# Reading a minibinder's interface, swap by swap

A tryptophan, with its broad double ring, sits on a helix of our target, a DNA alkylation repair protein from an Acidobacteriota bacterium. The site around it mixes oily, polar and charged side chains, and facing it is a helical minibinder of 64 residues. All structures and binding effects here are computed rather than measured, and may be mistaken.

Target sequence: MCFNLFDRTPHAWAKVTQWSSSKDEFVKRTAFALLWSLSVHDKRAGNEPFVQGLVLVERADDDERNFVKKAVNMALRAIGKRNRALNTAAVSVARRLAGSRNATARWVGKDALRETVGRSEETIKRPLTLSAMCCPSQTAPPTP

Starting binder: MSIKEKIERVLDKFFEKLDKNADEDFTKKEIRALAYALEAFNEYIDGGDDAEELLELAEEIYQQ

Predicted starting complex, target first:
Amino acid sequence: MCFNLFDRTPHAWAKVTQWSSSKDEFVKRTAFALLWSLSVHDKRAGNEPFVQGLVLVERADDDERNFVKKAVNMALRAIGKRNRALNTAAVSVARRLAGSRNATARWVGKDALRETVGRSEETIKRPLTLSAMCCPSQTAPPTP
Amino acid sequence: MSIKEKIERVLDKFFEKLDKNADEDFTKKEIRALAYALEAFNEYIDGGDDAEELLELAEEIYQQ
Repeated sequence: MCFNLFDRTPHAWAKVTQWSSSKDEFVKRTAFALLWSLSVHDKRAGNEPFVQGLVLVERADDDERNFVKKAVNMALRAIGKRNRALNTAAVSVARRLAGSRNATARWVGKDALRETVGRSEETIKRPLTLSAMCCPSQTAPPTP
Repeated sequence: MSIKEKIERVLDKFFEKLDKNADEDFTKKEIRALAYALEAFNEYIDGGDDAEELLELAEEIYQQ
């Protein structure tokens, strides 16, 4: 037997979605443990199911139950390790979580950023002046 | 039987059930065993120290 069963069984992906919304701790942690396993083993899947997985991760970012939050964090990290596009998407989610009001979400996001940034070697450290993040709207008039 | 092969056997049992009937409910016992087996698998791949303990928990549930 080999783990290729994961990439031949679309029912596994359906269960990730179905179980991720459960209030039962074991059901919900199983959803994210499965997402984590698929992220590692399913080398043939395109990016779309993992982009959906990131939606589920973000939806569950405030679950403070130890085994749930660990599975959520590990799934986020595993998705971010698959390729450059998924890394970019996972970093975006992790940054939103790291800025969350919720302490569990902050932990999930900050831990994932530590791992995901180390994975993204193309991001060269550069001195950024500060307040680059401060304005979603440019206060300056349209320049010439 | 290696730890990897034991984990695979437990997981294969659950995927076999999934493949037969996607709508069939898993019992609380089955879901608990599945959670431990998936976590054992993930620890084994990540090089963590807990894979054997998690597999043992899954197998204990399966034997009950």

Each trial modifies the best design so far. Residues belong to the binder unless marked as the target's.

## Arg32Trp + Ala35Asn + Asn42Ala

Q: Is predicted binding diminished in the Arg32Trp + Ala35Asn + Asn42Ala variant?

A: Yes, diminished, so the starting design stays. On helix 2, Trp32 rests against target Phe26 as arginine did, and Asn35 gains a hydrogen bond to target Arg29. Ala42, however, cannot make asparagine's hydrogen bonds to target Ser37 and the backbone of target Ala33. The whole binder also shifts, making blame hard to assign.

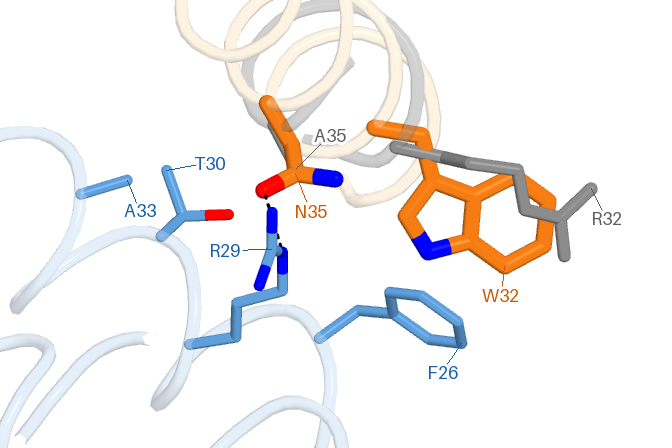
Ala35Asn and Arg32Trp, with old side chains gray and new ones orange, beside target Phe26 and Arg29 in blue. Throughout, dashed lines are the polar contacts of just the one model drawn; the text follows the consensus of the predictions, so the two can differ.

## Asp46Asn

Q: Can you tell whether Asp46Asn affects predicted binding?

A: It doesn't appear to, and the swap is set aside. Asp46 on helix 2 only grazes target Met74, while asparagine brushes target Trp36 and Met74. Charge probably matters little at so loose a contact.

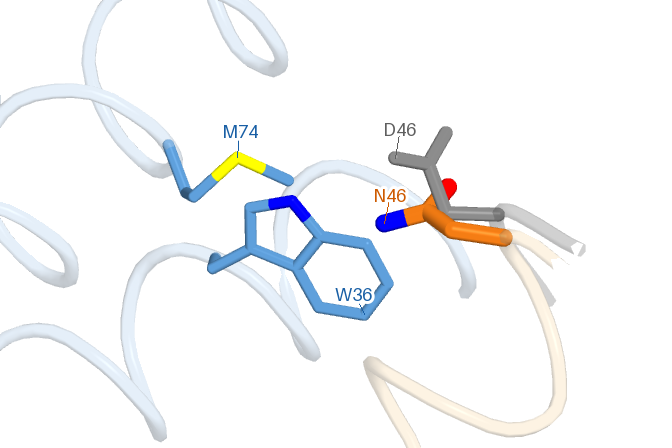
Asp46Asn near target Trp36 and Met74.

## Tyr36Glu + Phe41Gly

Q: Is the Tyr36Glu + Phe41Gly variant expected to bind worse than the best design so far?

A: Yes, worse. On helix 2, position 36 trades packing against target Phe26 for a salt bridge with target Arg29. Glycine gives up phenylalanine's packing against target Phe3, Ser37 and His41, and may also loosen the helix. The new bridge apparently cannot compensate.

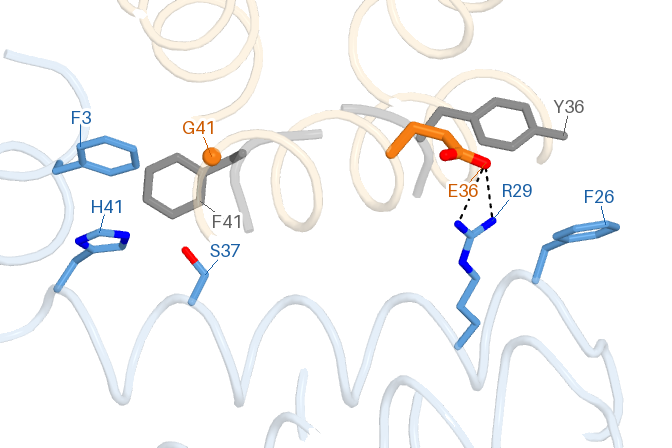
Phe41Gly and Tyr36Glu with target Phe3, Phe26, Arg29 and His41.

## Phe41Gln

Q: Assume Phe41Gln is introduced. Is binding predicted to drop?

A: No, it's predicted to rise, and the swap is kept. Phenylalanine lay against target Phe3, Ser37 and His41. Glutamine lies against target Trp36 and His41 and hydrogen-bonds to target Ser37, a bond that Asn42 loses. An amide seems to suit this partly polar patch better than an oily ring.

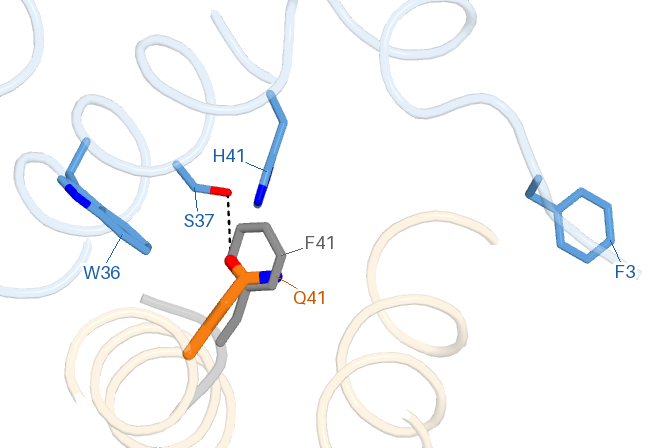
Phe41Gln among target Phe3, Trp36, Ser37 and His41.

## Phe26Tyr + Glu39Asp + Asn42Asp

Q: Does Phe26Tyr + Glu39Asp + Asn42Asp favor or disfavor predicted binding?

A: It strongly disfavors it. No reliable bound arrangement emerges, so the new contacts are unknown. Shortening Glu39 on helix 2 may strain its salt bridge with target Arg29, while Asp42 would bring a charge beside target Trp36 and Met74.

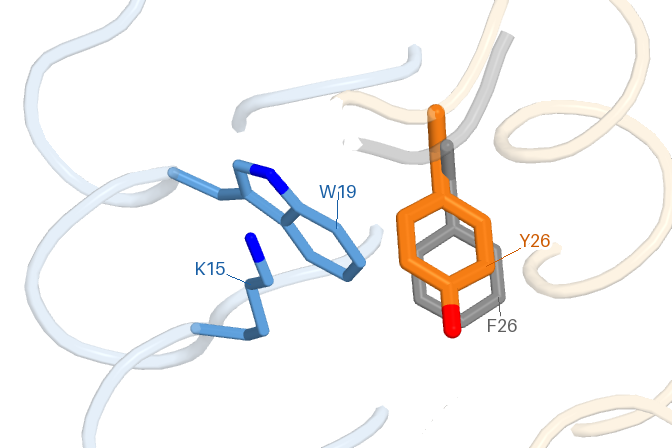
Phe26Tyr beside target Lys15 and Trp19.

## Arg32Lys + Asn42Met + Glu53Tyr

Q: Is modelled binding diminished in the Arg32Lys + Asn42Met + Glu53Tyr variant?

A: No, it is enhanced, and all three swaps carry forward. Lys32 preserves the contact with target Phe26, and position 53 on helix 3 has no lasting target contact before or after. Met42 settles against target Ala33 and Trp36, where asparagine met target Trp36 and Met74. Its flexible, oily chain plausibly suits that surface, though its contribution is not isolated.

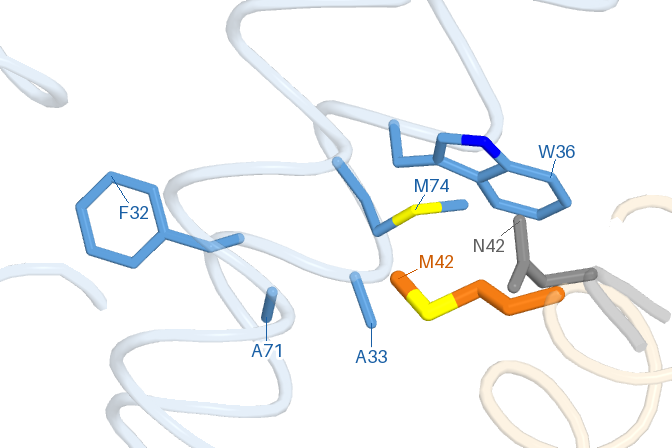
Asn42Met with target Ala33, Trp36 and Met74.

## Leu18Ile + Glu24Ile + Ala35Met

Q: Does Leu18Ile + Glu24Ile + Ala35Met affect how the design is expected to bind?

A: It seems to: predicted binding weakens. Ile18 on helix 1 adds target His11 to its neighbors, loop residue Ile24 makes a backbone hydrogen bond to target Lys15, and Met35 spreads from target Phe26 onto target Arg29 and Thr30. Tyr36, meanwhile, loses target Phe26. Crowding by methionine is possible, but the contacts offer no clear explanation.

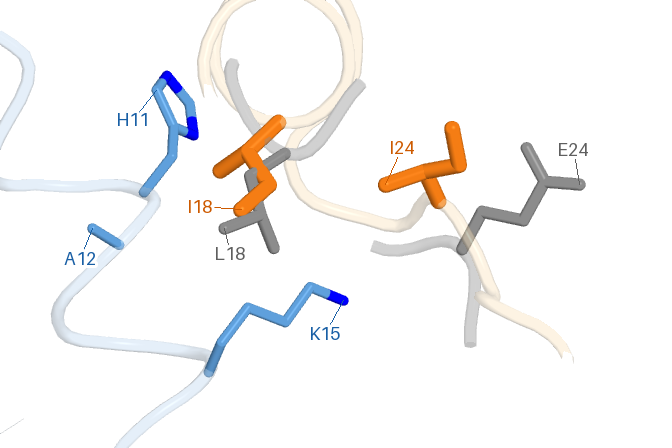
Leu18Ile and Glu24Ile near target His11, Ala12 and Lys15.

## Glu8Tyr + Leu38Ile + Glu39Arg

Q: Is the Glu8Tyr + Leu38Ile + Glu39Arg variant predicted to bind worse than the best design so far?

A: Yes, far worse, and the binder cannot be placed with confidence. Arg39 would set a positive charge opposite target Arg29, replacing attraction with repulsion. The other swaps may also disturb packing, at position 8 against target Met1 and at position 38 against target Ala33 and Leu34.

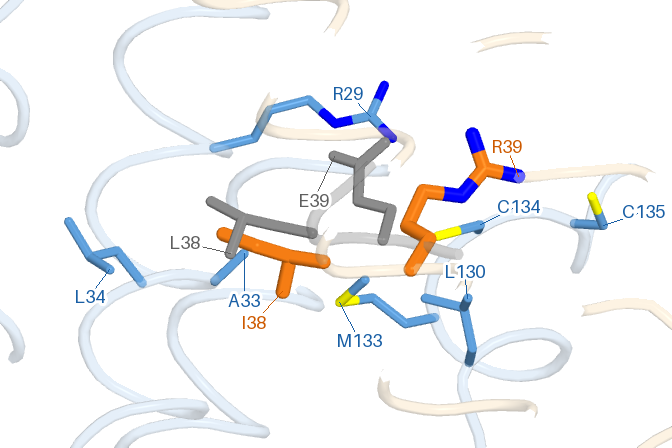
Leu38Ile and Glu39Arg with target Arg29, Ala33 and Leu34.

## Gln41His

Q: Suppose Gln41His is introduced. Is binding predicted to drop?

A: Yes, it's predicted to drop, so Gln41 stays. Histidine still leans on target Trp36 and His41 but lacks the hydrogen bond to target Ser37. Polarity alone seems insufficient: glutamine's flexible chain may position its amide where a rigid ring cannot follow.

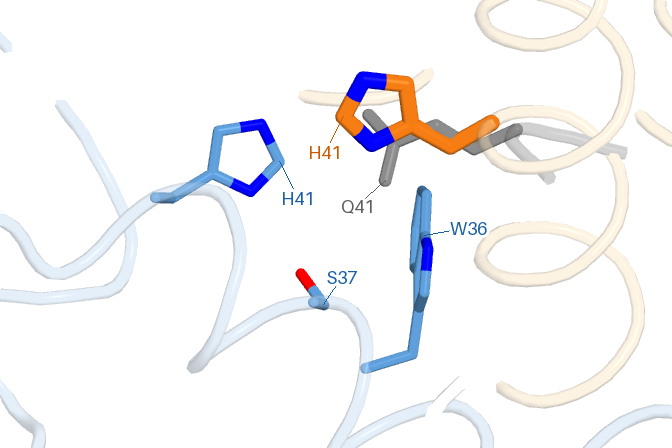
Gln41His beside target Trp36, Ser37 and His41.

## Ile45Glu + Asp50Tyr

Q: Would Ile45Glu + Asp50Tyr favor or disfavor computed binding?

A: It favors it, and both swaps are kept. Glu45 on helix 2 retains isoleucine's contact with target Trp36, and its carboxylate adds a hydrogen bond to target His41. In the following loop, Tyr50 reaches target Ser131, whereas aspartate had no steady partner. Either gain could matter.

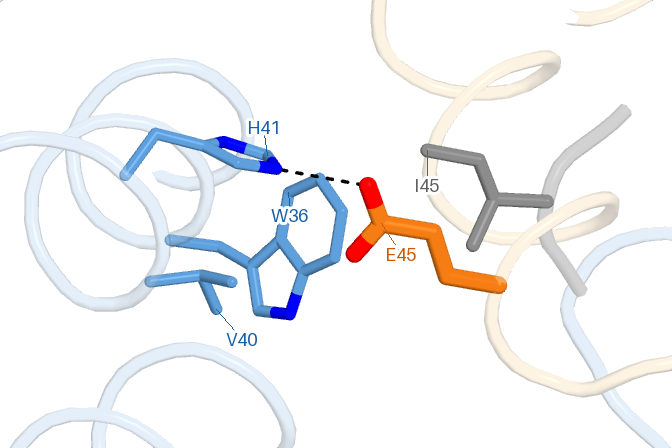
Ile45Glu with target Trp36, Val40 and His41.

## Glu43Asp + Tyr50Glu + Leu57Glu

Q: Is predicted binding diminished in the Glu43Asp + Tyr50Glu + Leu57Glu variant?

A: Yes, diminished. On helix 2, the shorter Asp43 loses glutamate's hydrogen bond to the backbone of target Ser131, and Glu50 loses tyrosine's packing on that residue. Position 57 stays clear of the target, though a charge there might unsettle helix 3.

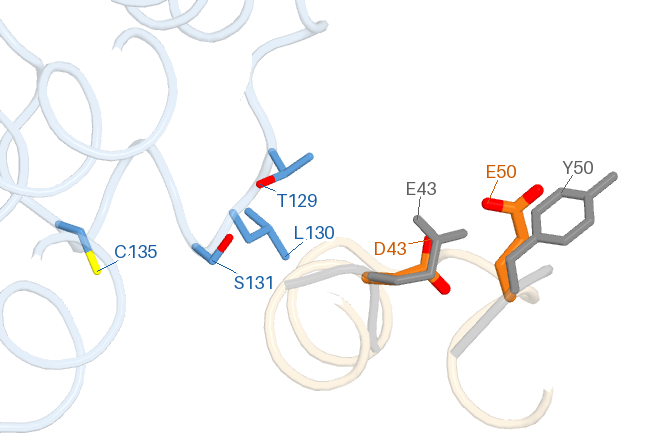
Tyr50Glu and Glu43Asp near target Thr129, Leu130 and Ser131.

## Leu18Ile + Asn21Gly + Asp46Asn

Q: Can you tell whether Leu18Ile + Asn21Gly + Asp46Asn affects modelled binding?

A: It seems to: predicted binding improves, and all three carry forward. Ile18 keeps target His11 and Ala12 but leaves target Lys15, Gly21 just brushes target His11, and Asn46 loosens aspartate's contact with target Thr129. These contacts don't explain the gain, although glycine might ease the turn after helix 1.

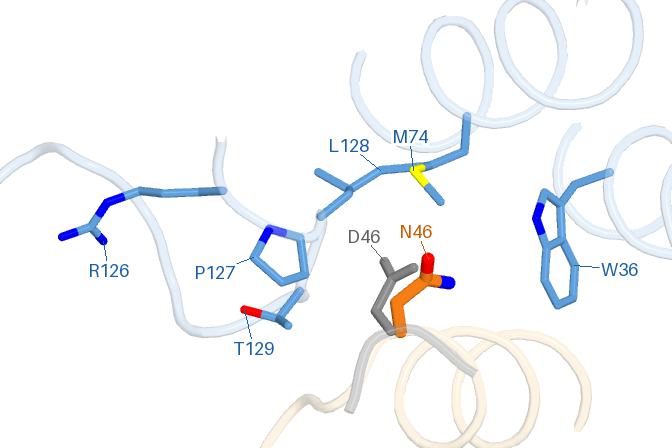
Asp46Asn near target Trp36, Met74 and Thr129.

## Tyr36Ile + Glu39Tyr

Q: Is the Tyr36Ile + Glu39Tyr variant expected to bind worse than the best design so far?

A: Yes, much worse. Ile36 still touches target Pro144 but loses target Phe26 and the hydrogen bond to the backbone of target Thr143. Tyr39 lies against target Arg29, Ala33 and Met133 and hydrogen-bonds to the arginine, yet a neutral ring cannot preserve the salt bridge. Both losses may contribute.

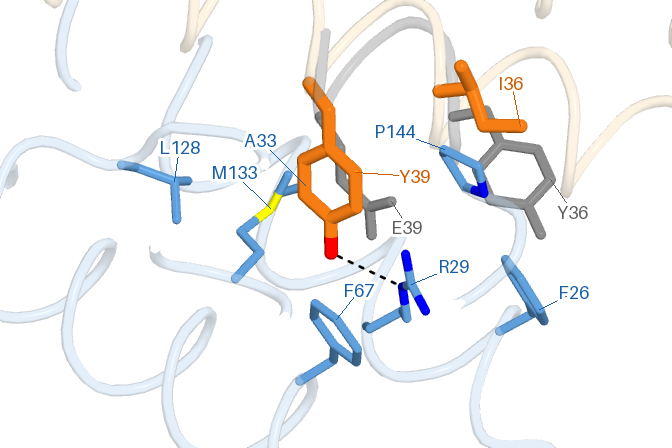
Glu39Tyr and Tyr36Ile with target Phe26, Arg29 and Pro144.

## Ala22Gln + Glu24Gln

Q: Assume Ala22Gln + Glu24Gln is introduced. Is binding predicted to fall?

A: No, it's predicted to stay level, and neither swap is kept. Position 22 loses its faint contact with target His11 and Lys15, and position 24 its backbone hydrogen bond to that lysine. These loop contacts seem to bear little load.

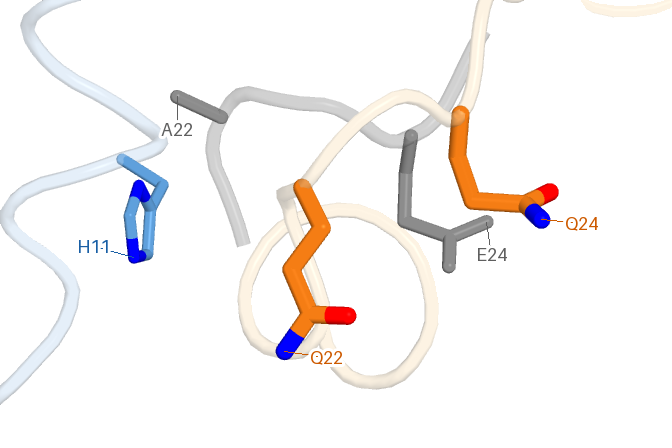
Glu24Gln and Ala22Gln near target His11.

## Phe26Arg + Glu39Gln

Q: Does Phe26Arg + Glu39Gln favor or disfavor predicted binding?

A: It heavily disfavors it. The binder's Phe26 reached from its loop to target Lys15 and Trp19, whereas arginine finds no stable contact, perhaps repelled by the lysine. Gln39 has glutamate's length without its charge, reducing the salt bridge with target Arg29 to a hydrogen bond. Either change could be costly.

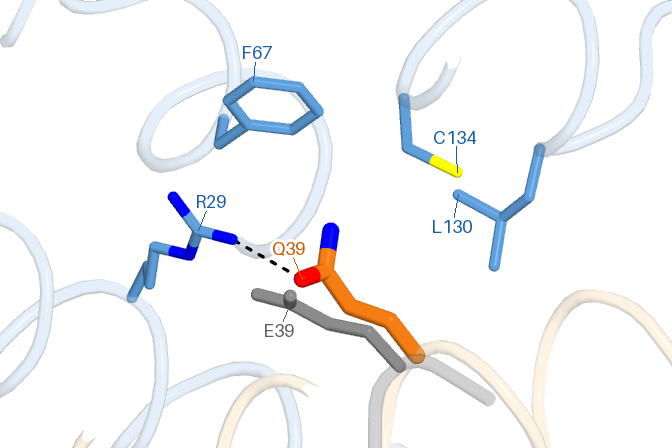
Glu39Gln beside target Arg29.

## Glu8Arg + Ile18Leu + Glu43Lys

Q: Is computed binding diminished in the Glu8Arg + Ile18Leu + Glu43Lys variant?

A: Yes, greatly. The binder's Arg8 still touches target Phe3, although Leu11 and Phe15 lose it, and Leu18 regains target Lys15. Lys43 abandons glutamate's packing against target Thr129 and Leu130, along with its hydrogen bond to the latter's backbone. Lysine cannot accept such a bond, making it a plausible but unproven cause.

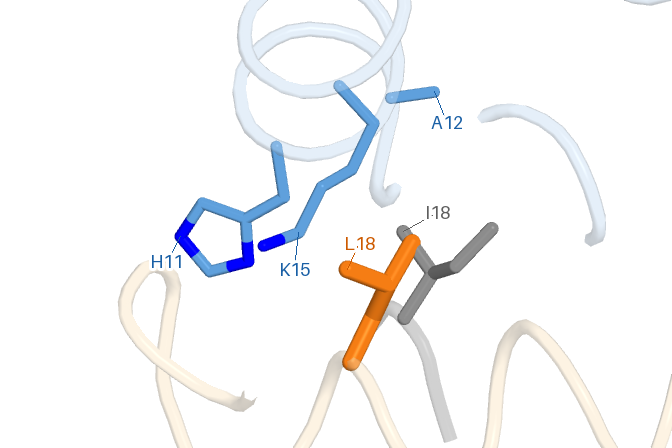
Ile18Leu with target His11, Ala12 and Lys15.

## Asp12Glu + Ile18Arg + Tyr36Phe

Q: Does Asp12Glu + Ile18Arg + Tyr36Phe affect how the design is expected to bind?

A: It seems to: predicted binding weakens sharply. Glu12 on helix 1 makes fuller contact with target Phe3, but charged Arg18 loses isoleucine's hold on target His11 and Ala12. Phe36 keeps target Phe26 while losing target Pro144 and, lacking a hydroxyl, the bond to the backbone of target Thr143. The trial cannot separate these effects.

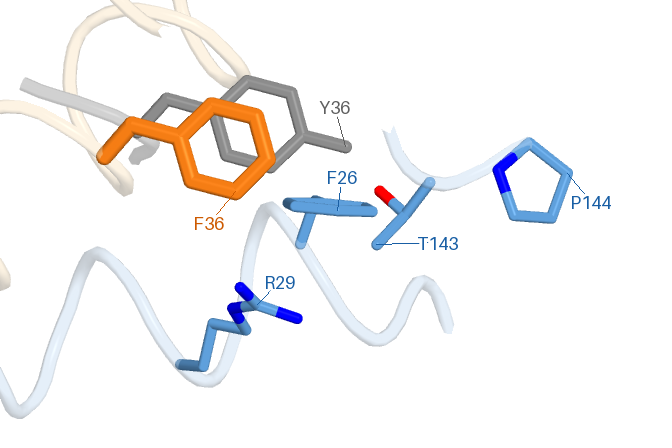
Tyr36Phe with target Phe26, Thr143 and Pro144.

## Phe26Tyr + Tyr50Trp

Q: Is the Phe26Tyr + Tyr50Trp variant predicted to bind worse than the best design so far?

A: No, it is about equivalent, and is not adopted. Tyr26 covers target Lys15 and Trp19 as phenylalanine did. Trp50 keeps target Ser131 and Pro141 and adds target Phe67, Leu130, Cys134 and Pro142. Both positions seem to tolerate another aromatic ring, with no net benefit from the extra contact.

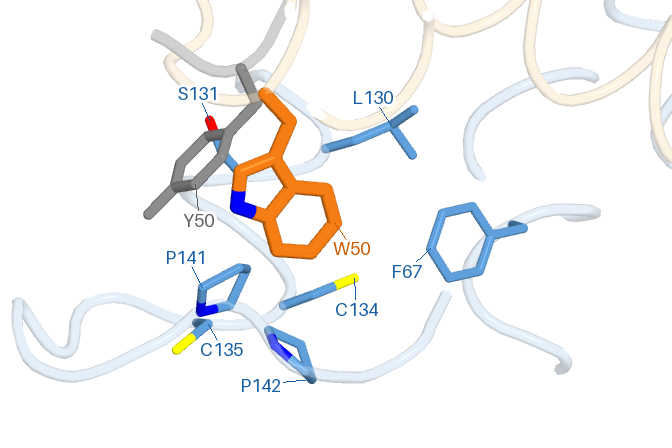
Tyr50Trp among target Phe67, Ser131, Pro141 and Pro142.

## Ile18Val + Leu38Ile + Glu39Ala

Q: Suppose Ile18Val + Leu38Ile + Glu39Ala is introduced. Is binding predicted to drop?

A: Yes, it's predicted to drop steeply, leaving no dependable picture of the complex. Alanine cannot form a salt bridge with target Arg29. Valine offers less bulk to target His11 and Ala12, and isoleucine's earlier branching may fit target Ala33 and Leu34 poorly.

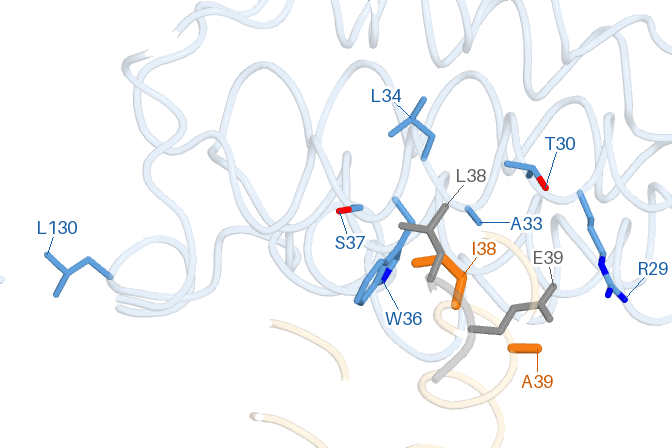
Leu38Ile and Glu39Ala with target Arg29, Ala33 and Leu34.

## The resulting design

The best design overall carries Leu18Ile + Asn21Gly + Arg32Lys + Phe41Gln + Asn42Met + Ile45Glu + Asp46Asn + Asp50Tyr + Glu53Tyr. It is predicted to bind far better than the start, with a confidently modelled interface.

Final sequence: MSIKEKIERVLDKFFEKIDKGADEDFTKKEIKALAYALEAQMEYENGGDYAEYLLELAEEIYQQ

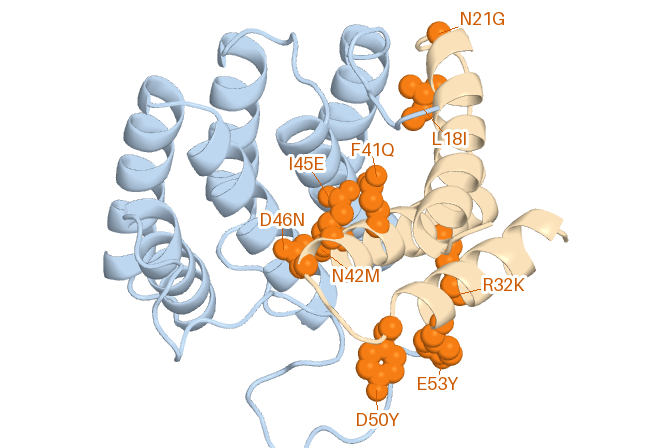
The final complex, with the target pale blue, the binder pale orange and side chains that differ from the start as orange spheres.

## What this target wants

The predictions favor an interface built mainly on helix 2. The cleanest evidence is for Gln41, which hydrogen-bonds to target Ser37 and beats phenylalanine and histidine in single swaps. They also favor Glu39 opposite target Arg29: every variant that shortens, neutralizes or reverses this acid fares far worse, though each carries other swaps too.

Grouped swaps likewise point to oily Met42 against target Trp36, Glu45 bonding to target His41, and a full-length Glu43 reaching the loop around target Leu130. They support Tyr36, with both ring and hydroxyl, and Leu38 against target Ala33 and Leu34, although Leu38 never changes without Glu39.

Beyond helix 2, the predictions favor isoleucine or leucine at position 18, an aromatic ring at 26 against target Trp19, and another at 50 beside target Ser131. They argue against putting charges at these three positions, reversing the charge at 43, or trading away the Glu39 salt bridge for extra packing.